The target is septicolysin, a bacterial protein.

Target sequence: MKLAEALLDRANAQRAIEQLQERLKNVALVQEGEAPAEDPQQLLQSVEAAYERLKVLMQQINRTNSLTDVGGGETLTDLLARRDVLKKRHAFLHDFATTATPKKEKYQPGQVKYHSSVSVPEIRKMADRVAVEFREVEVKIQSINWSVDLME

Starting minibinder: MDKKELKKDAKKVLKAYKEAEKYAEEAEETDDPEEAEKLNDKSLKALDKFFKLMLKLIEKYPEKQEEFAKIYSNLPNFTDEMSEILEEIEEEE

The two are predicted to dock like this:
């Protein structure tokens, strides 16, 4: 299977665990003289099977990420880390540019006026450069996820 | 496989990709940092929509999964490759 299919399967296993956990909790207690709406032993077996599948998928994905060469001496693990930090940097620079921009409200006599302590246009230019790199890295990761086979 | 539905779904994916490219190109052409920021934000949102729609397309049409995976592995050529697939579907009708 492709690495991208394994990533989808991992997400599905996580969601299945959450659904099974909720169903199991809903039948944990029953009224005296009544049977639970679903068999709690079957639900417990199902959630344990989903945990095992999740573990196997995580091990295979981590192995594949660590052993996939993406050029320039980087592994897919390295590229994913670079993407994740670019996302954090972009989010901060966008938020900071907004925070450093003075509000356009009318001032009343005696009101304290605020000014930017930084060049907001330069902060926005930094955010734009980060956004361009993030787009390039994300496109590359998605392309690799569909071209690389999951290592067993 | 419903070829009419496949064509409709593939066109949605192609539209989202073209929008992401259009906004990225417009962001590169402007010298205004505020305009560039707005256009890059639109580009990233369209790109996220494209990735979500493409994953749904691949899951929904397993008969075409290898073709779609191959196109997805070569995203710079996505517009041309997807257009070629759409043309092939129309010729089969």
């Amino acid at each position: 299977m492709k690495l991208a299919e394994a990533l989808l399967d991992r997400a599905n296993a996580q969601r299945a665990i959450e659904q099974l956990q909720e169903r199991l909790k809903n039948v944990a207690l029953v009224q005296e003289g009544e049977a639970p709406a679903e068999d709690p032993q079957q639900l417990l077996q199902s959630v344990e099977a989903a945990y095992e599948r999740l573990k196997v998928l995580m091990q295979q994905i981590n192995r594949t990420n660590s052993l996939t060469d993406v050029g320039g001496g980087e592994t897919l693990t390295d590229l994913l880390a670079r993407r994740d930090v670019l996302k954090k940097r972009h989010a901060f620079l966008h938020d900071f540019a907004t925070t450093a921009t003075p509000k356009k409200e009318k001032y009343q006599p005696g009101q304290v006026k605020y000014h930017s302590s930084v060049s907001v246009p330069e902060i926005r230019k930094m955010a734009d450069r980060v956004a361009v790199e993030f787009r390039e890295v994300e496109v590359k990761i998605q392309s690799i996820n569909w071209s690389v086979d999951l290592m067993e | 496989m419903d070829k009419k539905e496949l064509k409709k779904d593939a066109k949605k994916v192609l539209k989202a990709y073209k929008e992401a490219e259009k906004y990225a190109e417009e962001a590169e052409e402007t010298d205004d940092p505020e305009e560039a920021e707005k256009l890059n934000d639109k580009s990233l949102k369209a790109l996220d929509k494209f990735f979500k729609l493409m994953l749904k397309l691949i899951e929904k049409y397993p008969e075409k999964q290898e073709e779609f995976a191959k196109i997805y592995s070569n995203l710079p050529n996505f517009t041309d490759e997807m257009s070629e697939i759409l043309e092939e579907i129309e010729e089969e009708e």

All structures here are computer models, and effects on binding are predicted by scoring their interfaces, not measured.

## Design 1: A36S

Ala36, in the binder's second helix, only grazes the target's Asp128. With serine there, the design is predicted to bind more tightly and becomes the incumbent. The hydroxyl hydrogen-bonds to Asp128, probably helping by giving that carboxylate a partner while adding little bulk.

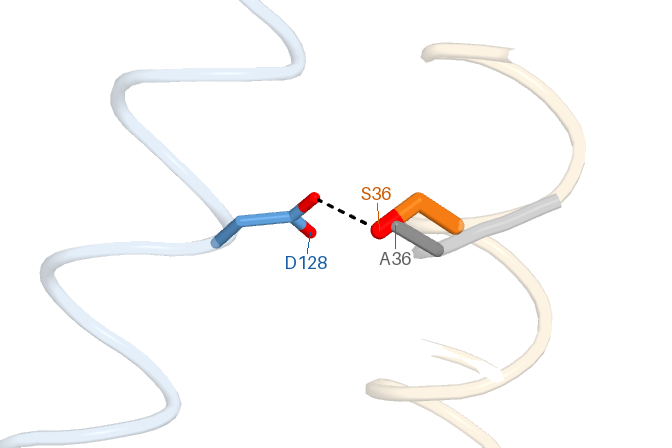
A36S beside the target's Asp128, with the old side chain gray, the new one orange and target residues blue. In every panel, a dashed line is a polar contact in that particular model; some don't hold up in repeat predictions, and the text doesn't count them.

## Design 2: E59Q and A69K

The binder's Glu59 (helix 2) rests against the target's Leu8, and Ala69 (helix 3) against its Trp146. The pair is superior by the score, and both changes carry forward. Gln59 largely leaves Leu8, while Lys69 keeps Trp146 and forms a salt bridge with the target's Glu5, which loses its hydrogen bond to binder Gln65. That bridge is a plausible cause, though neither change is isolated.

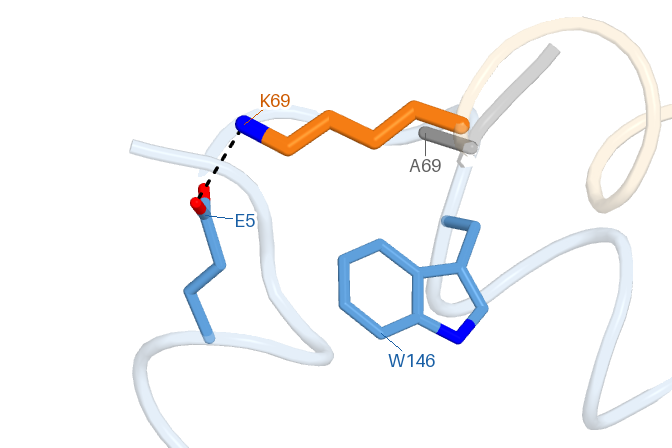
A69K with the target's Glu5 and Trp146.

## Design 3: L44M

Leu44, in helix 2, lies against the target's Ala131, Phe134 and Arg135. Methionine leaves predicted binding about the same, so leucine stays. Met44 keeps those neighbors and reaches His90, suggesting that a flexible hydrophobic chain fits equally well.

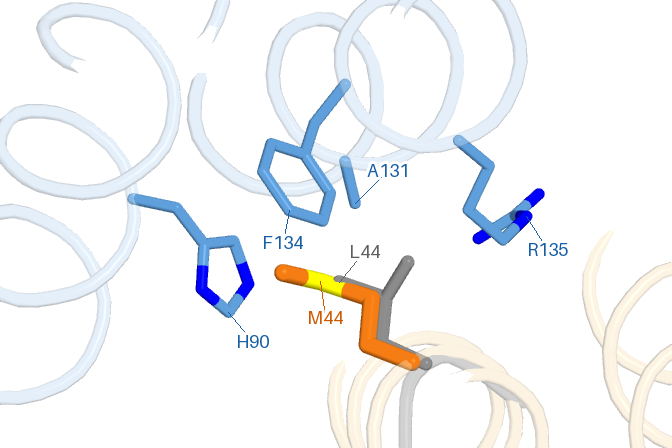
L44M among the target's His90, Ala131, Phe134 and Arg135.

## Design 4: P33Y

Pro33, at the start of helix 2, touches the target's Pro121 and Arg124. The tyrosine version is a poorer predicted binder and is dropped. It keeps both contacts and adds Lys125, so lost contact is not the explanation. Proline's rigidity may help the helix begin.

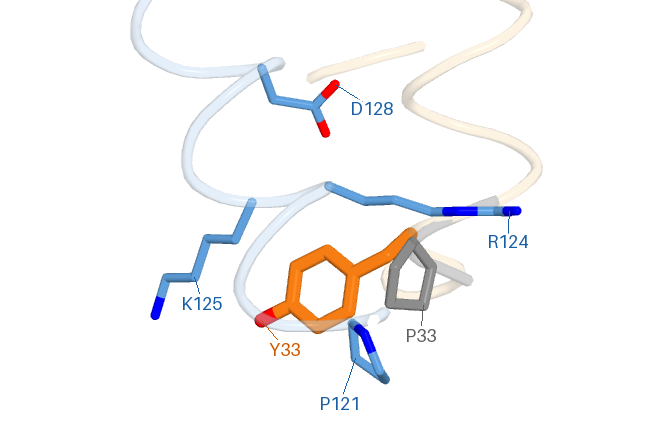
P33Y near the target's Pro121, Arg124, Lys125 and Asp128.

## Design 5: I89L

Ile89, in helix 4, has no lasting contact with the target. Leucine is level with it by the score and is not adopted. It too stays off the interface, as expected for so conservative a swap.

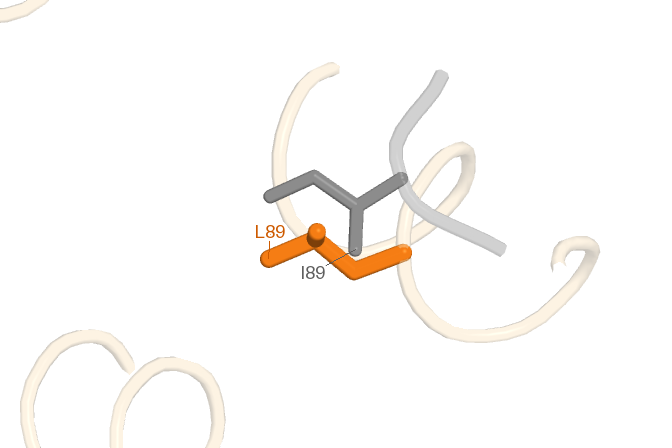
I89L, with no target residue near enough to draw.

## Design 6: Q59K

The binder's Gln59 just brushes the target's Leu8. Predicted binding hardly moves with lysine, and glutamine remains. Lys59 is equally peripheral, and its charge finds no partner.

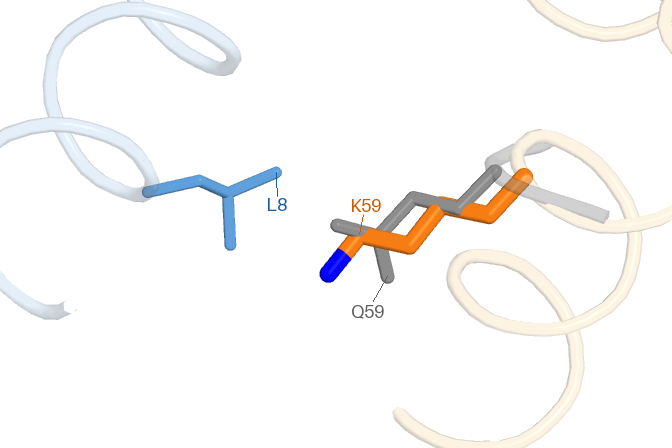
Q59K beside the target's Leu8.

## Design 7: L47I and L75Y

Leu47, in helix 2, contacts the target's Arg135 and Val139, and Leu75, in the loop after helix 3, also meets Val139. This design is far inferior by the score and is discarded. The model cannot place the binder reliably, so no new contacts can be read. Isoleucine's branching near the backbone or tyrosine's bulk could spoil the fit around Val139.

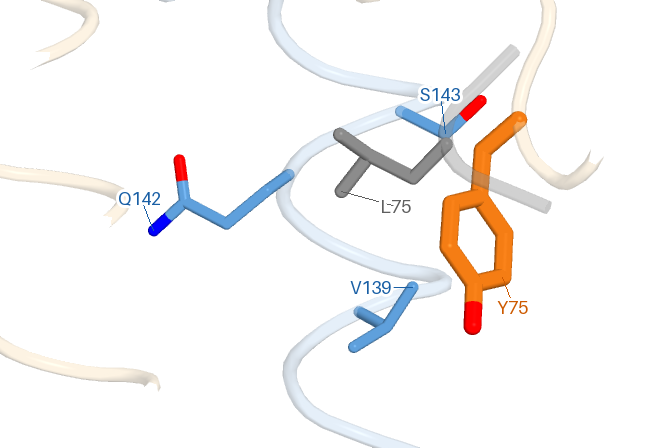
L75Y with the target's Val139, Gln142 and Ser143.

## Design 8: Q59E and L75K

Gln59, skimming the target's Leu8, reverts to glutamate, while Leu75, against the target's Val139, becomes lysine. The result is predicted to bind much more weakly, and the incumbent stands. Glu59 regains Leu8, but Lys75 only brushes Val139, Gln142 and Ser143. Trading hydrophobic cover of Val139 for a charge is a likely cost, although the reversal at 59 may contribute.

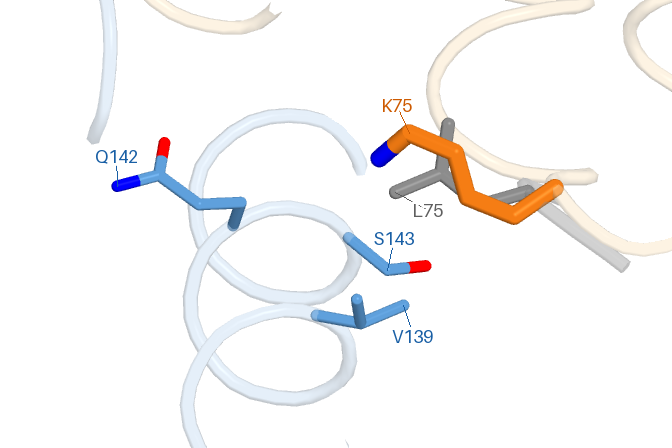
L75K near the target's Val139, Gln142 and Ser143.

## Design 9: Y72F

Tyr72, in helix 3, lies against the target's Gln142 and Trp146 and hydrogen-bonds to Gln142. Phenylalanine is a comparable predicted binder and is not kept. Its ring holds both contacts without the hydrogen bond, implying that the hydroxyl contributes little.

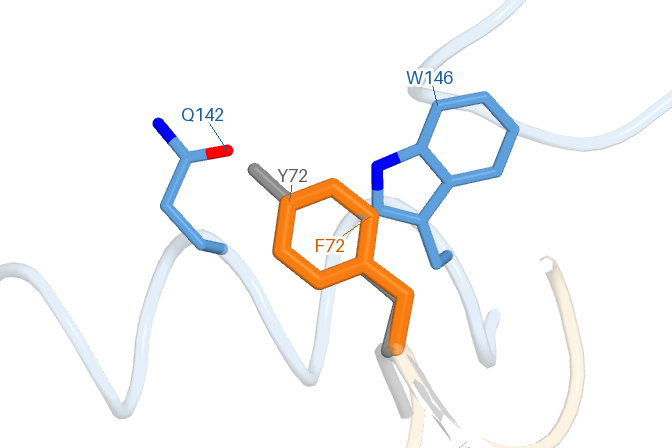
Y72F against the target's Gln142 and Trp146.

## Design 10: E37F

Glu37, in helix 2, hydrogen-bonds to the target's His94 and forms a salt bridge with its Arg124. By the score phenylalanine roughly ties, so glutamate stays. The ring spreads over His94, Ala97, Arg124 and Ala127, and this packing may offset the lost polar bonds.

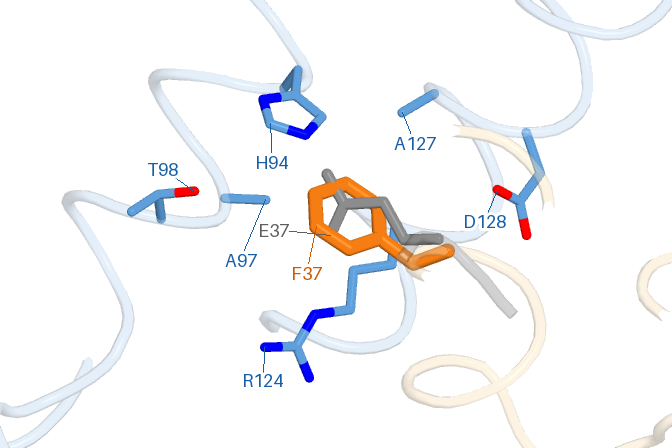
E37F among the target's His94, Ala97, Thr98, Arg124, Ala127 and Asp128.

## Design 11: E37Y

The same glutamate, bonded to the target's His94 and Arg124, now becomes tyrosine. Predicted binding is weaker, and the change is set aside. Tyr37 hydrogen-bonds to His94 and touches Arg124 and Ala127, while binder Glu34 takes over the salt bridge. Since phenylalanine is tolerated, the hydroxyl may be awkward to accommodate, but the contacts do not show why.

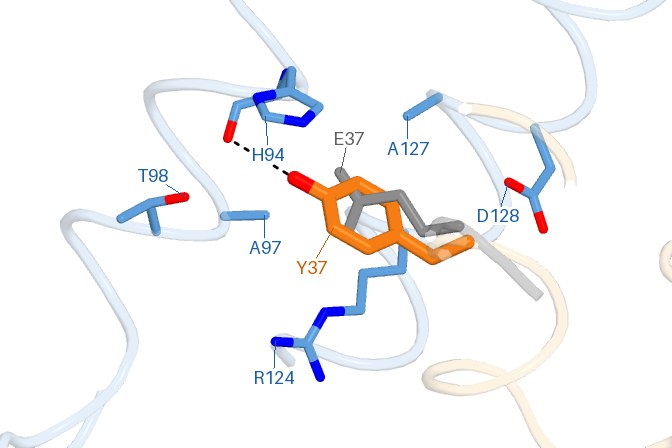
E37Y with the target's His94, Ala97, Thr98, Arg124, Ala127 and Asp128.

## Design 12: L44W

Tryptophan replaces Leu44 against the target's Ala131, Phe134 and Arg135. This is a far poorer predicted binder and goes no further. No dependable binding arrangement emerges. A site that accepts leucine and methionine probably lacks room for a rigid double ring.

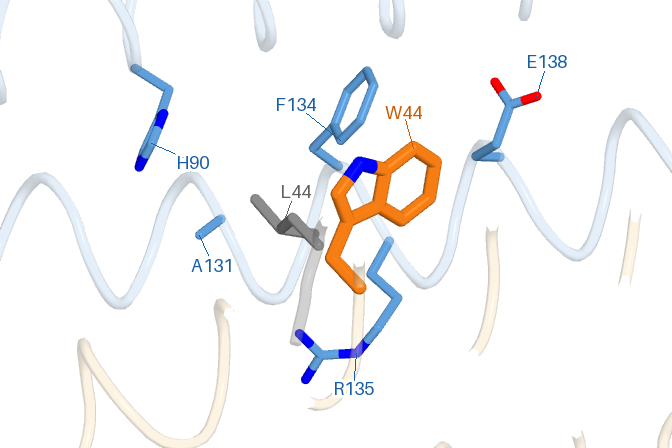
L44W among the target's His90, Ala131, Phe134, Arg135 and Glu138.

## Design 13: L75M

Leu75, the loop residue touching the target's Val139, becomes methionine. The score barely distinguishes them, and leucine is retained. Met75 still covers Val139, which presumably matters more than the contacts lost between binder Tyr72 and Ser73 and the target's Gln142 and Ser147: a hydrogen bond and a packing contact, respectively.

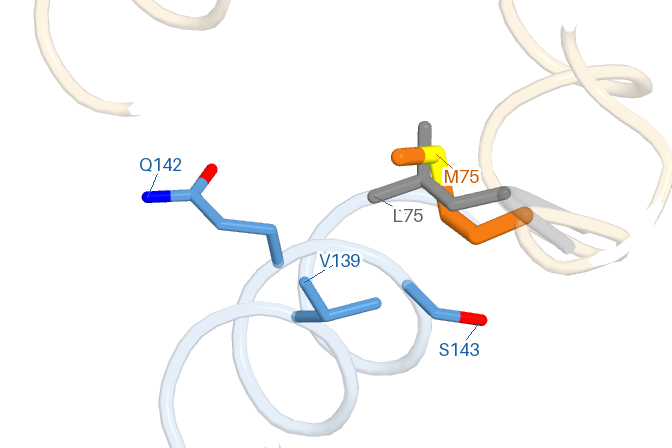
L75M beside the target's Val139, Gln142 and Ser143.

## Design 14: E21Q

Glu21, in helix 1, makes no consistent target contact. Removing its charge leaves predicted binding essentially unchanged, and the incumbent continues. Gln21 also stays clear of the target, so the charge seems unimportant.

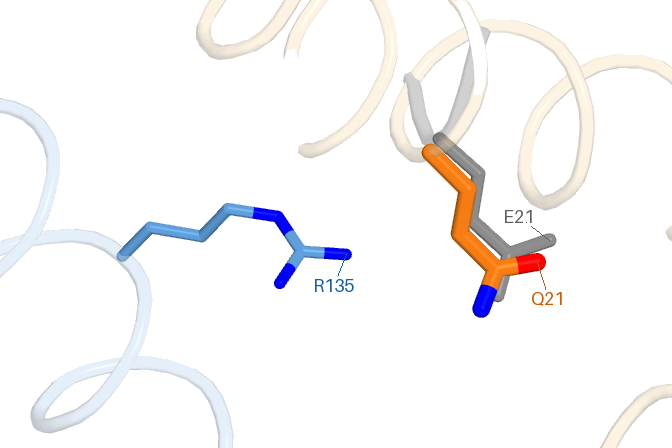
E21Q and the target's Arg135.

## Design 15: L47I and K69E

The binder's Leu47 touches the target's Arg135 and Val139, while Lys69 bridges to Glu5 and lies against Trp146. Changing both gives a design predicted to bind far more weakly, and it is rejected. The binder sits differently, with Ile47 keeping only Val139 and Glu69 losing both partners. Repulsion from Glu5 is plausible, but L47I also appears in design 7, so either change could be responsible.

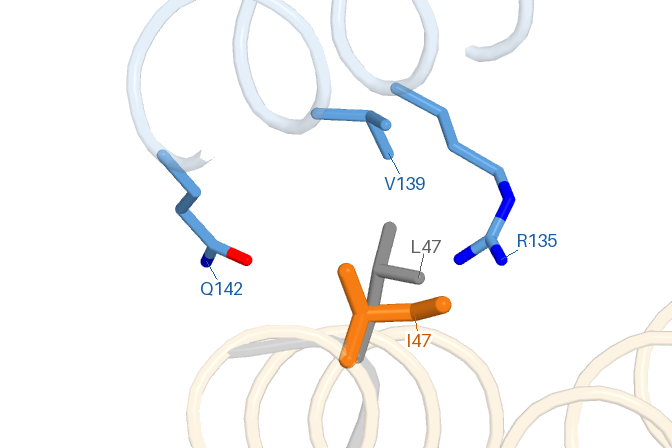
L47I with the target's Arg135, Val139 and Gln142, the incumbent overlaid on the new model.

## Design 16: D41G

Asp41, in helix 2, lightly touches the target's His90 and His94. Glycine proves superior by the score, giving a new incumbent. Gly41 makes no steady contact itself. Farther along, binder Leu75 gains the target's Gln142 and a backbone hydrogen bond to Ser143, while Tyr72 loses Gln142. Removing a poorly paired carboxylate may let the binder settle, though the contacts do not establish this.

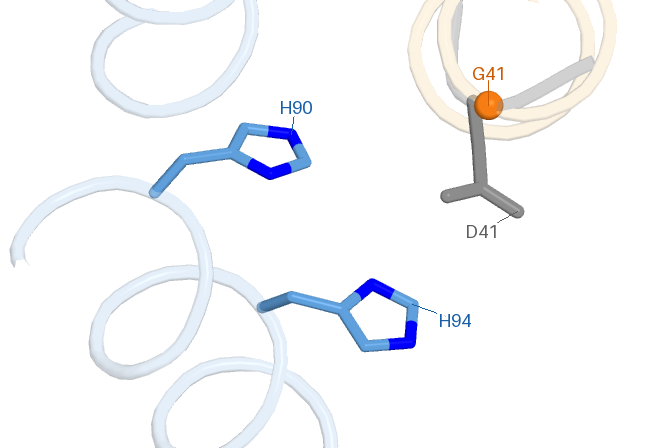
D41G near the target's His90 and His94.

## Design 17: F51L

Phe51, in helix 2, covers the target's Glu138, Val139 and Gln142. Leucine is predicted to bind about as tightly and is not taken up. It keeps Glu138 and Gln142, but Val139 loses binder residues 47, 51 and 75. Gains elsewhere, including Leu44 reaching the target's His90 and Ser73 making a backbone hydrogen bond to Ser147, may compensate.

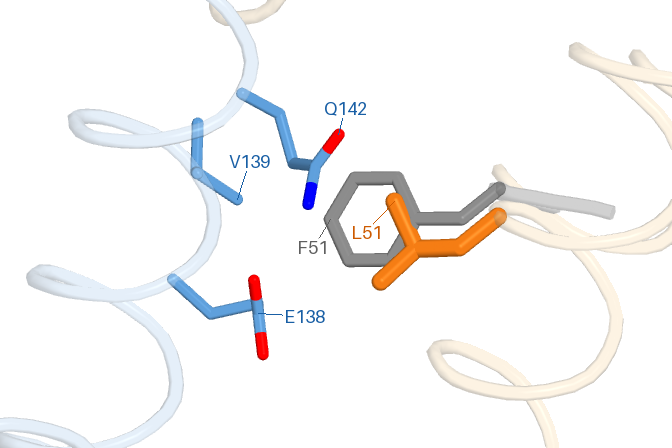
F51L against the target's Glu138, Val139 and Gln142.

## Design 18: E21A

In this incumbent, Glu21 just reaches the target's Arg135. Alanine makes no clear difference by the score, so glutamate remains. Ala21 is out of contact, and together with design 14 this suggests the position contributes little.

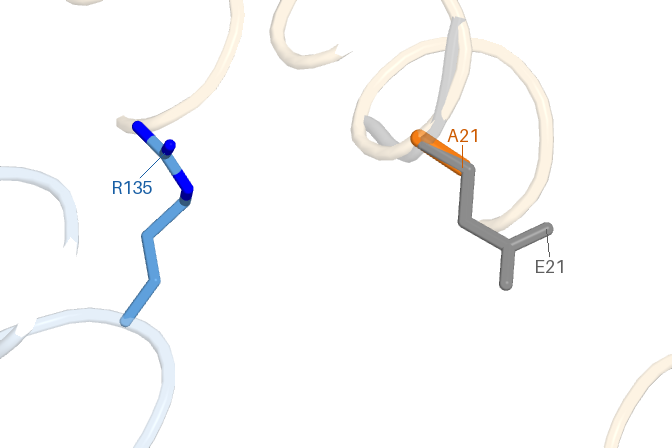
E21A and the target's Arg135.

## What the predictions favor

The best design is design 16, which carries A36S, D41G, E59Q and A69K. It is a far better predicted binder than the start, with a confidently modelled interface.

Final sequence: MDKKELKKDAKKVLKAYKEAEKYAEEAEETDDPEESEKLNGKSLKALDKFFKLMLKLIQKYPEKQEEFKKIYSNLPNFTDEMSEILEEIEEEE

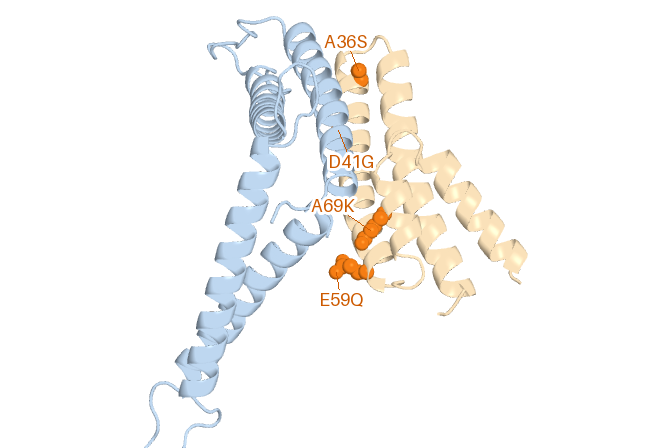
The final complex, target pale blue and binder pale orange, with side chains that differ from the start as orange spheres.

The predictions favor a hydrophobic center with matched polar groups at either end. Binder positions 44, 47, 51 and 75 cover the target from Ala131 to Gln142. Leucine or methionine suits 44 and 75, phenylalanine or leucine suits 51, and leucine is the safest choice at 47. The target's Trp146 gathers binder Leu55, Ile58, Lys69 and an aromatic ring at 72, whose hydroxyl appears optional. Lysine at 69 also pairs with the target's Glu5.

At the other end, the models favor Ser36 and Asn40 hydrogen-bonding to the target's Asp128, glutamate or phenylalanine at 37 facing His94 and Arg124, proline at 33, and glycine over aspartate at 41. Binder positions 21 and 89 tolerate the changes tried, and 59 takes glutamine or lysine.

The predictions argue against tryptophan at 44 and tyrosine at 33 or 37. Isoleucine at 47, glutamate at 69, and tyrosine or lysine at 75 are also suspect, although each is tested only alongside another change.